The starting design is a 78-residue minibinder whose three helices lie against the copper chaperone PCu(A)C from Brevundimonas. All structures and binding effects described here are computed predictions; none has been measured.

Target: MFKRALTLTASLAMLAASPAIAEEPASAGPLDLTRRIVASSGAAGEDSAGYVRIRNGSPVADELVGVSCACAERVEFHRINRGPDGVSMDADPIWIVPGRGTLEVRPGSDLHFMLIRFDPTEAAAGQVRLTFRFRDAGAVEADFALTGDSRAAWAAFD

Starting binder: NTPEFKRNNKRILNHLDELAEELADAAERLGRDEFHDLVREAVEELAERKGVNLSKAYVNVMTARLMELAMEVAEARR

Modelled complex:
């Protein structure tokens, strides 16, 4: 009886220790994917925003040409444009990873990717696995931590 | 996303710069969590005033974006 109660307490502590960002390395050739976050607190079938930092150690730029996940119908690249005629949210076909630079898709920036009709039941240990496809570096699978909302996503990014 | 969703997003997005100006002092005064809650409340209030239902994902995206914009305004005012 007491051992089972202690086991439940230990299990809850393990769940409470889920990382705010995915800790395992995720690299595609010269590209390093960090700050891998999905800011989801919604039910299945709602959209969820995702964020990532992609550093490029190569002097040659690359292109992020697609992202996919069993956890979503599709993934869209979104950009918030601000100008004299107003503000809009547009879909981009690709994102550039600058040579010897960083593509910063962070909370608060003008960029996010959107997991359309996100399915949180695909998560394991508070993470979902996404496939990133780069023109030159190829495909990489990377685990993304579920953070729940923009506060947690912002804090996890720094 | 549906055409209605895109129209609703634009109705909210067009007010971001104005809200950032209004929230700039709070960005200087409040701690990060308190400021986040204030900004989310502003996004939700704007959506209600405009008769727009925002998904949780879109509230999250706009809250983070608006925090950044308000902090930029505050920095520029120094």
């Amino acid at each position: 009886m007491f051992k089972r109660a202690l086991t439940l307490t230990a299990s809850l502590a393990m769940l409470a220790a889920s990382p705010a960002i995915a800790e395992e390395p995720a690299s595609a050739g010269p590209l390093d994917l960090t700050r891998r976050i999905v800011a989801s607190s919604g039910a299945a079938g709602e959209d969820s925003a995702g964020y990532v930092r992609i550093r490029n150690g190569s002097p040659v730029a690359d292109e992020l040409v697609g992202v996919s996940c069993a956890c979503a119908e599709r993934v869209e690249f979104h950009r918030i444009n601000r100008g004299p005629d107003g503000v809009s949210m547009d879909a981009d076909p690709i994102w550039i990873v600058p040579g010897r630079g960083t593509l910063e898709v962070r909370p608060g920036s003008d960029l996010h990717f959107m997991l359309i009709r996100f399915d949180p039941t695909e998560a394991a240990a508070g993470q979902v696995r996404l496939t990133f496809r780069f023109r030159d570096a190829g495909a990489v699978e990377a685990d993304f931590a579920l953070t729940g909302d923009s506060r947690a996503a912002w804090a996890a990014f720094d | 996303n549906t055409p209605e969703f895109k129209r609703n997003n634009k109705r909210i997005l067009n007010h971001l710069d104005e809200l950032a100006e209004e929230l700039a002092d709070a960005a200087e005064r409040l701690g990060r969590d308190e400021f986040h809650d204030l900004v989310r409340e502003a996004v939700e209030e704007l959506a209600e005033r405009k008769g727009v239902n925002l998904s949780k994902a879109y509230v999250n995206v706009m809250t983070a974006r608006l925090m950044e914009l308000a902090m930029e305004v505050a920095e520029a005012r120094r």

Helix 1 runs along the target strand carrying Val87, Ser88 and Met89, and helix 2 meets the target helix bearing Ser150, Arg151 and Trp154. Helix 3 crosses the sheet at target His112 and Met114, passes the loop around Gly108, and also reaches Trp154. Each variant is compared with its parent, the best design up to that point.

## Variant 1: position 32

Arg32→Asp reverses the charge of a helix 2 residue that rests on target Trp154. Once it is made, the binder is predicted to grip about as tightly as the parent, which stays. The shorter aspartate only grazes the indole, so the arginine's packing probably contributes little.

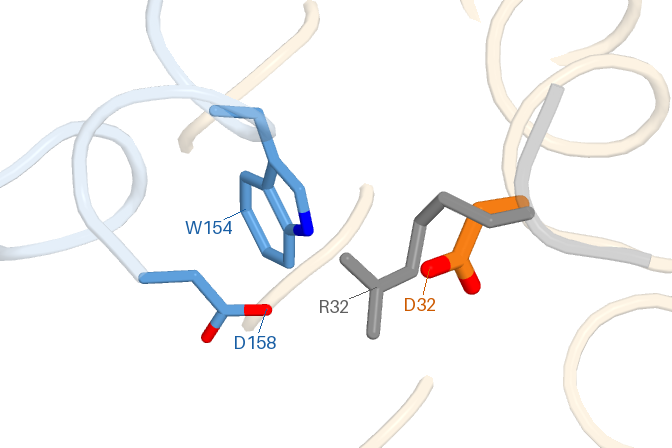
Arg32→Asp beside target Trp154 and Asp158, with the old side chain gray, the new one orange and the target's residues blue. Dashes in these pictures mark polar contacts in a single prediction; only those that persist from model to model count as bonds in the text.

## Variant 2: position 61

Val61→Glu replaces a small hydrophobic side chain on helix 3 that sits against target His112. Per the model, this lowers affinity sharply, and the swap is dropped. The glutamate touches target Ala49, Tyr51 and His112 and even hydrogen-bonds to Tyr51, but that probably cannot repay the cost of stripping water from a carboxylate. Binder Asn14 and His36 also lose hydrogen bonds to the target backbone.

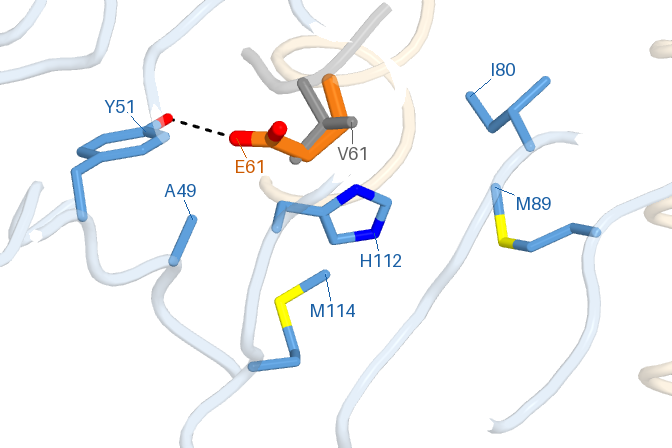
Val61→Glu among target Ala49, Tyr51, His112 and Met114.

## Variant 3: positions 1 and 68

Asn1→Tyr/Glu68→Ile changes the N-terminal residue, which only brushes target Arg74 and Glu76, and a helix 3 glutamate that pairs with target Arg106 and lies on Gly108. With both swaps, the modelled association improves, and this becomes the parent.

Tyr1 lies against target His78 and Met89, with hydrogen bonds to the Met89 backbone and from its own backbone to Glu76. Ile68 trades the salt bridge for contact with target Trp154. Both cover nonpolar surface, a plausible source of the gain, though this variant cannot separate them.

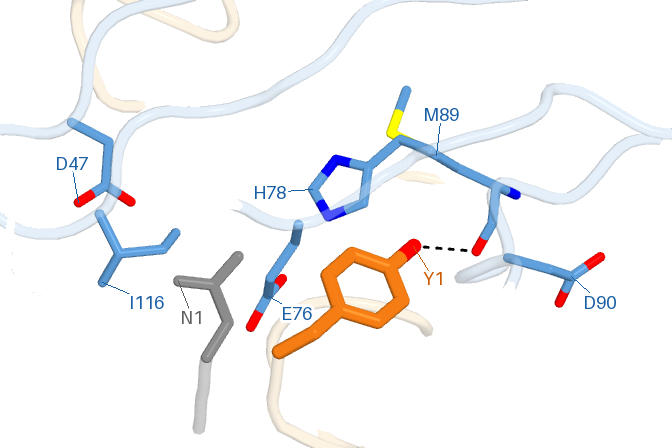
Asn1→Tyr with target Glu76, His78, Met89 and Asp90.

## Variant 4: positions 1 and 14

Tyr1→His/Asn14→Ser shrinks the ring lying on target His78 and Met89 and shortens a helix 1 residue bonded to the backbone of target Val87. The binder is now expected to grip far more loosely, so the parent stands. His1 merely skims target Ala91, and Ser14 finds no lasting partner. Either loss could loosen this end of the interface.

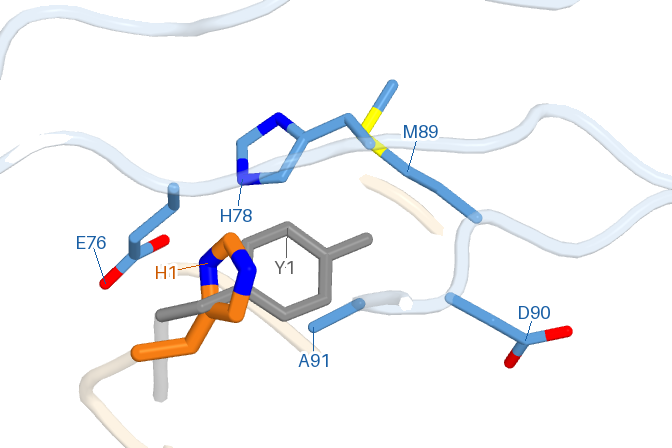
Tyr1→His near target His78, Met89 and Ala91.

## Variant 5: position 11

Arg11→Ile alters a helix 1 residue with no persistent target contact. Per the model, it probably boosts affinity, and it is carried forward. The isoleucine does not engage the target either, although binder Asn14 now leans on target Val87 and binder Tyr58 on target His78. The effect may be indirect, through how helix 1 sits; the contacts do not settle it.

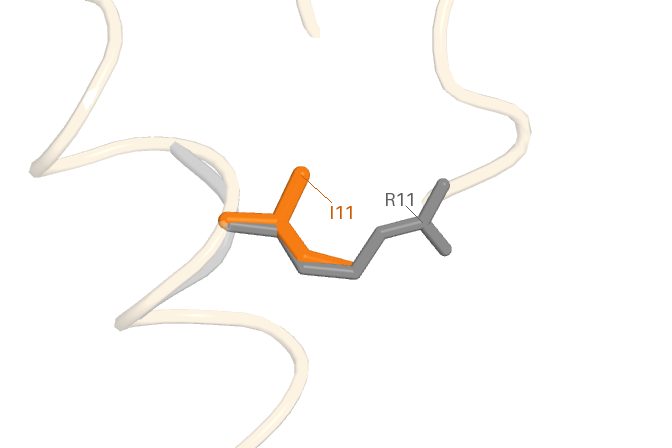
Arg11→Ile, with no target residue close enough to draw.

## Variant 6: positions 32 and 64

Arg32→Met/Ala64→Leu changes two residues touching target Trp154; Ala64, on helix 3, also meets target Pro107. With this pair, the predicted association holds, and the parent is kept. Met32 stays on the indole, while Leu64 adds target Tyr51 and Ser150 to the alanine's partners. There appears to be room for leucine, but losses elsewhere, including the salt bridge from binder Arg65 to target Asp110, may offset the extra packing.

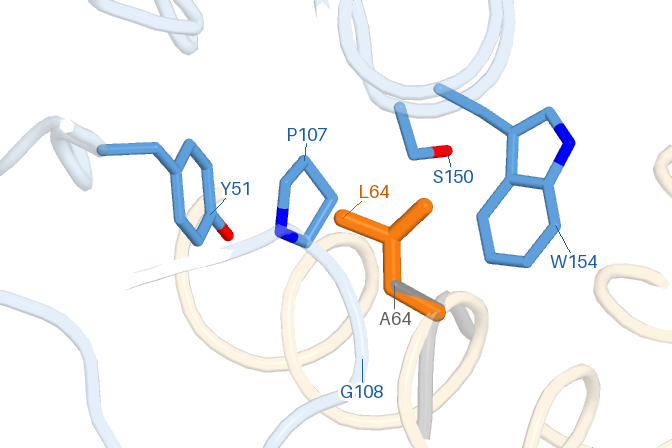
Ala64→Leu among target Tyr51, Pro107, Ser150 and Trp154.

## Variant 7: position 68

Ile68→Glu puts the original glutamate back where isoleucine touches target Gly108 and Trp154. Once it is made, the computed grip is far looser, and the parent keeps Ile68. The salt bridge to target Arg106 returns, but the Trp154 contact goes, and distant binder residues Tyr1, Lys6 and Lys10 lose polar contacts. In this parent, covering the tryptophan seems worth more than an ion pair that must compete with water.

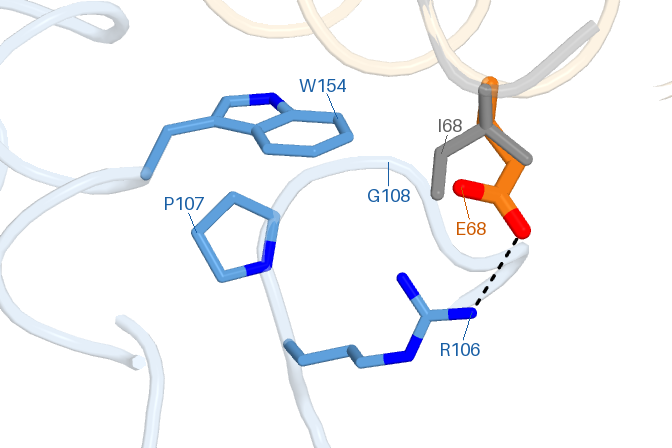
Ile68→Glu beside target Arg106, Gly108 and Trp154.

## Variant 8: positions 1 and 5

Tyr1→Met/Phe5→Glu replaces the tyrosine on target His78 and Met89, along with a helix 1 phenylalanine that has no regular target partner. Per the model, the pair raises affinity, making this the new parent.

Met1 keeps the backbone hydrogen bond to target Glu76 and stretches across His78, Met89 and Asp90. Glu5 sits near target Asp47, a nominally repulsive pairing, while binder Asn9 and Lys56 pick up target Met89 and Ser41, respectively. The flexible methionine may fit better, or position 5 may prefer a polar residue; neither swap is tested alone.

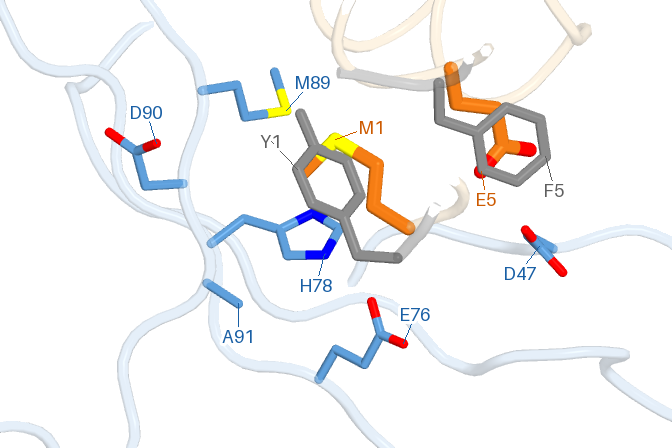
Tyr1→Met/Phe5→Glu with target Asp47, Glu76, His78, Met89 and Asp90.

## Variant 9: position 36

His36→Trp enlarges a helix 2 residue that hydrogen-bonds to target Ser150 and the backbone of Arg151. With tryptophan, the modelled association seems to hold, and the parent is unchanged. The indole loses those bonds but spreads over target Ser150, Arg151 and Trp154, apparently an even exchange of polar contacts for packing.

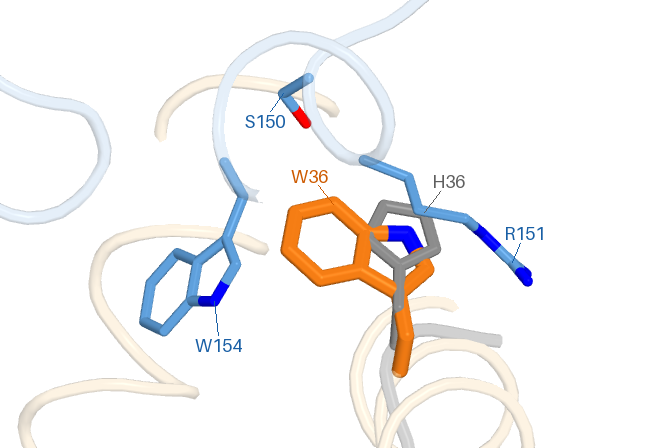
His36→Trp against target Ser150, Arg151 and Trp154.

## Variant 10: positions 65 and 68

Arg65→Glu/Ile68→Glu puts two acids on helix 3. Arg65 lies on target Ile80 and bonds to Asp110 and the Gly108 backbone, close to the positive Arg82; Ile68 covers Gly108 and Trp154. The binder is predicted to grip about as tightly as the parent, which is retained.

Glu65 keeps the packing without the polar bonds. Glu68 pairs with target Arg106 and, unlike in variant 7, still touches Trp154. That may explain the missing penalty, as might relief of repulsion from Arg82, but both the parent and the accompanying swap differ.

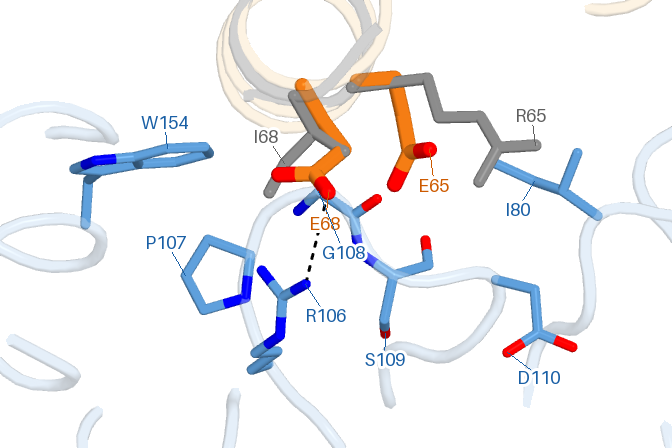
Arg65→Glu/Ile68→Glu with target Ile80, Arg106, Gly108, Asp110 and Trp154.

## Variant 11: positions 6 and 68

Lys6→Gln/Ile68→Glu replaces a helix 1 lysine paired with target Asp90 and, again, the isoleucine on Gly108 and Trp154. Per the model, affinity is essentially unaltered, and neither swap is kept. Gln6 hydrogen-bonds to target Asp90 and the Met89 backbone, plausibly replacing the salt bridge. Glu68 again reaches both Arg106 and Trp154, suggesting that contact with the tryptophan matters more than which residue supplies it.

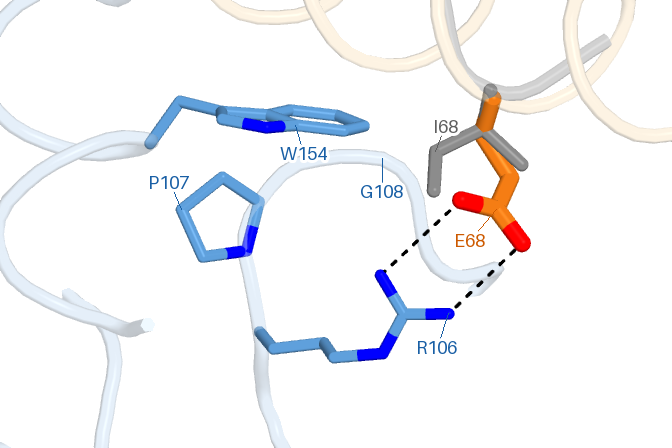
Ile68→Glu near target Arg106, Pro107, Gly108 and Trp154.

## Variant 12: position 14

Asn14→Glu changes the amide that rests on target Val87 and bonds to its backbone. With glutamate, the computed association holds steady, so the parent remains. Glu14 hardly reaches Val87, but binder Lys10 takes up a hydrogen bond to that backbone, which may compensate.

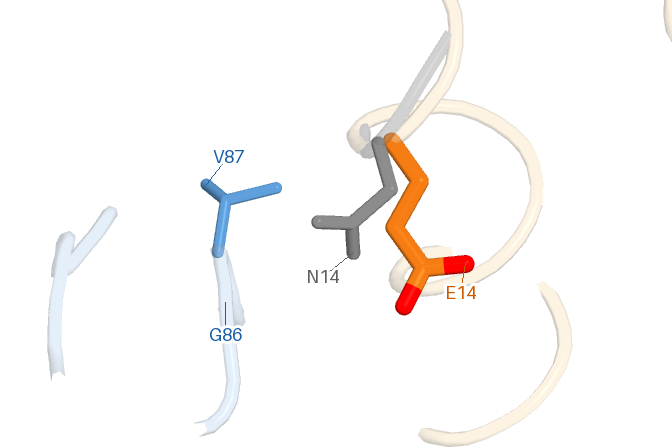
Asn14→Glu beside target Gly86 and Val87.

## Variant 13: positions 36 and 65

His36→Tyr/Arg65→Lys exchanges the ring at target Ser150 and Arg151 and the cation at target Ile80, Gly108 and Asp110. Once both are made, the expected grip is about the same, and the parent stays. Tyr36 reproduces the histidine's hydrogen bonds, while Lys65 keeps the salt bridge and backbone bond, so similar chemistry probably does the same job.

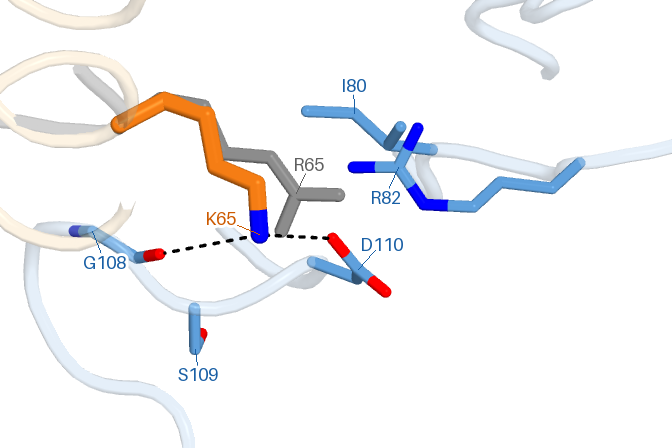
Arg65→Lys among target Ile80, Arg82, Gly108 and Asp110.

## Variant 14: positions 14 and 60

Asn14→Phe/Asn60→Ser replaces the asparagine at target Val87 and another, on helix 3, that touches target Ser150. Per the model, affinity probably does not shift, and the parent carries on. Phe14 makes no sustained contact, and Ser60 only brushes target Ala39 and Ser150, so neither asparagine looks essential. This hints that position 1 caused the drop in variant 4, although that had a different parent.

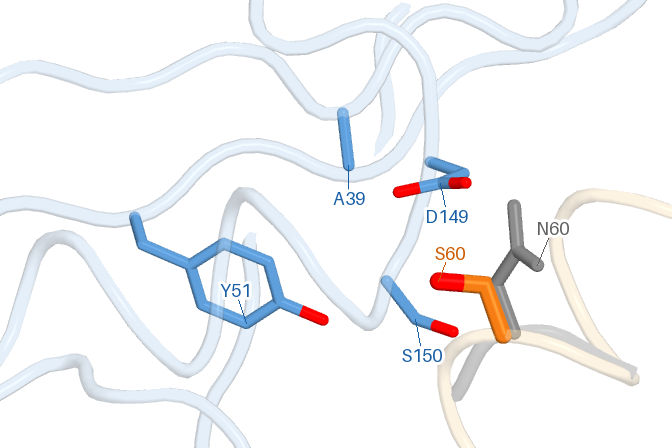
Asn60→Ser near target Ala39, Tyr51, Asp149 and Ser150.

## Variant 15: positions 10 and 68

Lys10→Tyr/Ile68→Leu changes a helix 1 lysine bonded to the backbone of target Asp85, plus the isoleucine on target Gly108 and Trp154. With these swaps, the predicted association seems unchanged, and they are left behind. Tyr10 preserves the bond and adds packing against target Val87 and Ser88, to no evident benefit. Leu68 covers the same patch as isoleucine, so the exact branching appears unimportant.

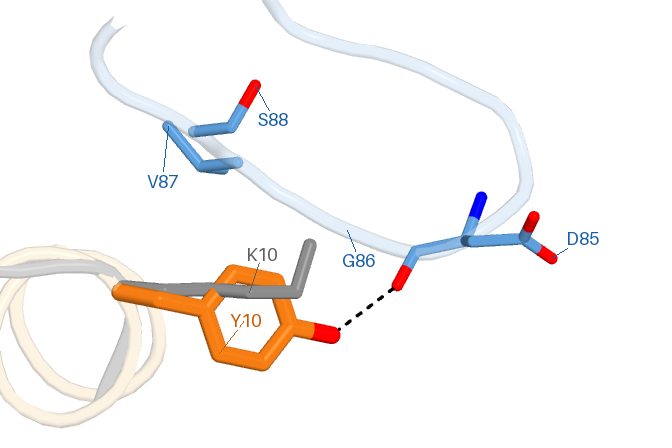
Lys10→Tyr along target Asp85, Gly86, Val87 and Ser88.

## Variant 16: positions 13 and 60

Leu13→Val/Asn60→Lys trims a helix 1 leucine spanning target Ile80, Val87, Ser88 and Met89, and lengthens the residue at target Ser150. The binder is modelled to grip about as tightly as the parent, which stands. Val13 no longer reaches Ile80 or Met89, while Lys60 gains hydrogen bonds to the backbones of target Ser40 and Gly148. The effects may cancel, or both may be small.

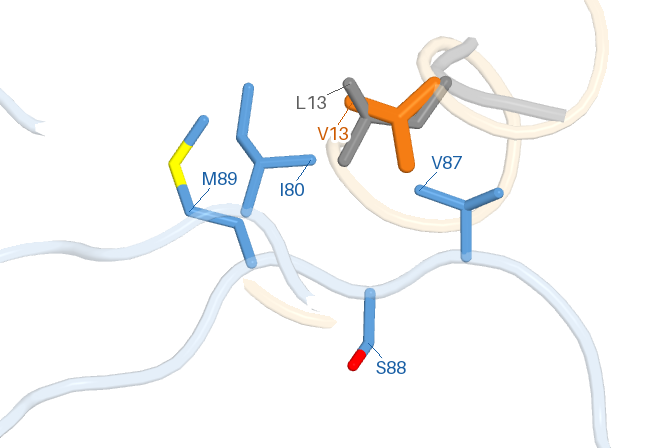
Leu13→Val with target Ile80, Val87, Ser88 and Met89.

## Variant 17: positions 10 and 37

Lys10→Arg/Asp37→Glu lengthens the residue bonded to the target Asp85 backbone and a helix 2 acid paired with target Arg151. Per the model, affinity stays about level, and the parent is kept. Both interactions survive, probably because the charges are conserved and the side chains can flex to absorb the extra length.

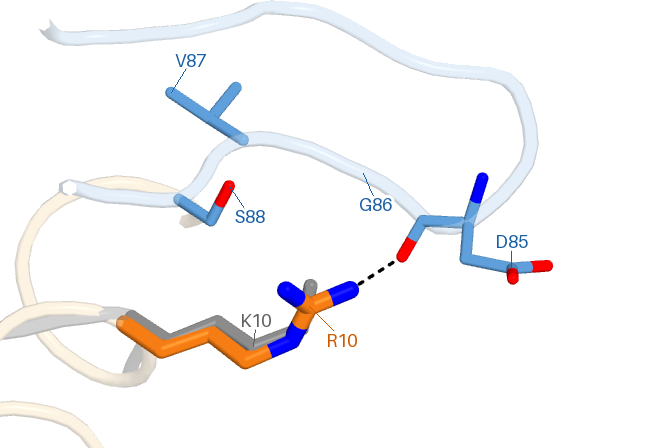
Lys10→Arg beside target Asp85, Gly86, Val87 and Ser88.

## The best design and what the target wants

The best design is variant 8, which differs from the start by Asn1→Met/Phe5→Glu/Arg11→Ile/Glu68→Ile. It is predicted to bind far better than the start, and its interface is modelled with confidence.

Best binder: MTPEEKRNNKIILNHLDELAEELADAAERLGRDEFHDLVREAVEELAERKGVNLSKAYVNVMTARLMILAMEVAEARR

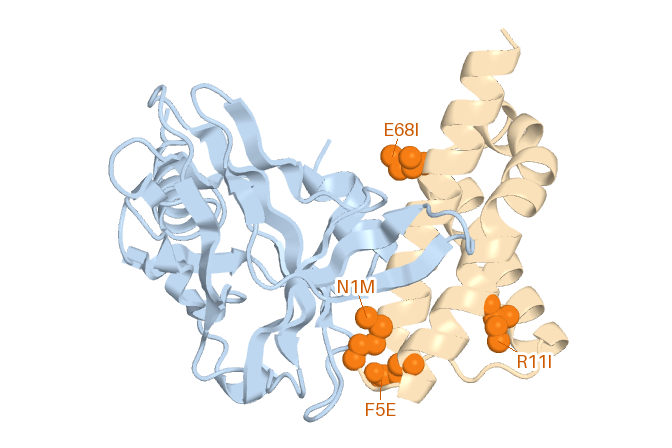
The whole complex, with the target pale blue, the binder pale orange and the side chains that differ from the start as orange spheres.

The predictions favor nonpolar contact at the binder's N-terminus and along helix 3. Position 1 does best with a sizeable side chain, methionine or tyrosine, lying across target His78 and Met89, although it was only ever changed alongside another swap. Position 61 suits a small hydrophobic residue against target His112, and glutamate is to be avoided there despite its extra contacts. Position 68 should reach target Trp154: isoleucine and leucine do, whereas glutamate is unreliable, tolerated only in the variants that keep that contact. Isoleucine is also favored over arginine at position 11, without any direct target contact.

Around these, the model is permissive. Position 36 accepts histidine, tyrosine or tryptophan against target Ser150 and Arg151. Binder positions 6, 10, 13, 14, 32, 37, 60, 64 and 65 tolerate the swaps tried in otherwise well-packed designs, mostly in pairs, but added bulk or hydrogen bonds there bring no clear predicted gain. The predictions put preserving the packing at positions 1, 61 and 68 ahead of adding contacts around them.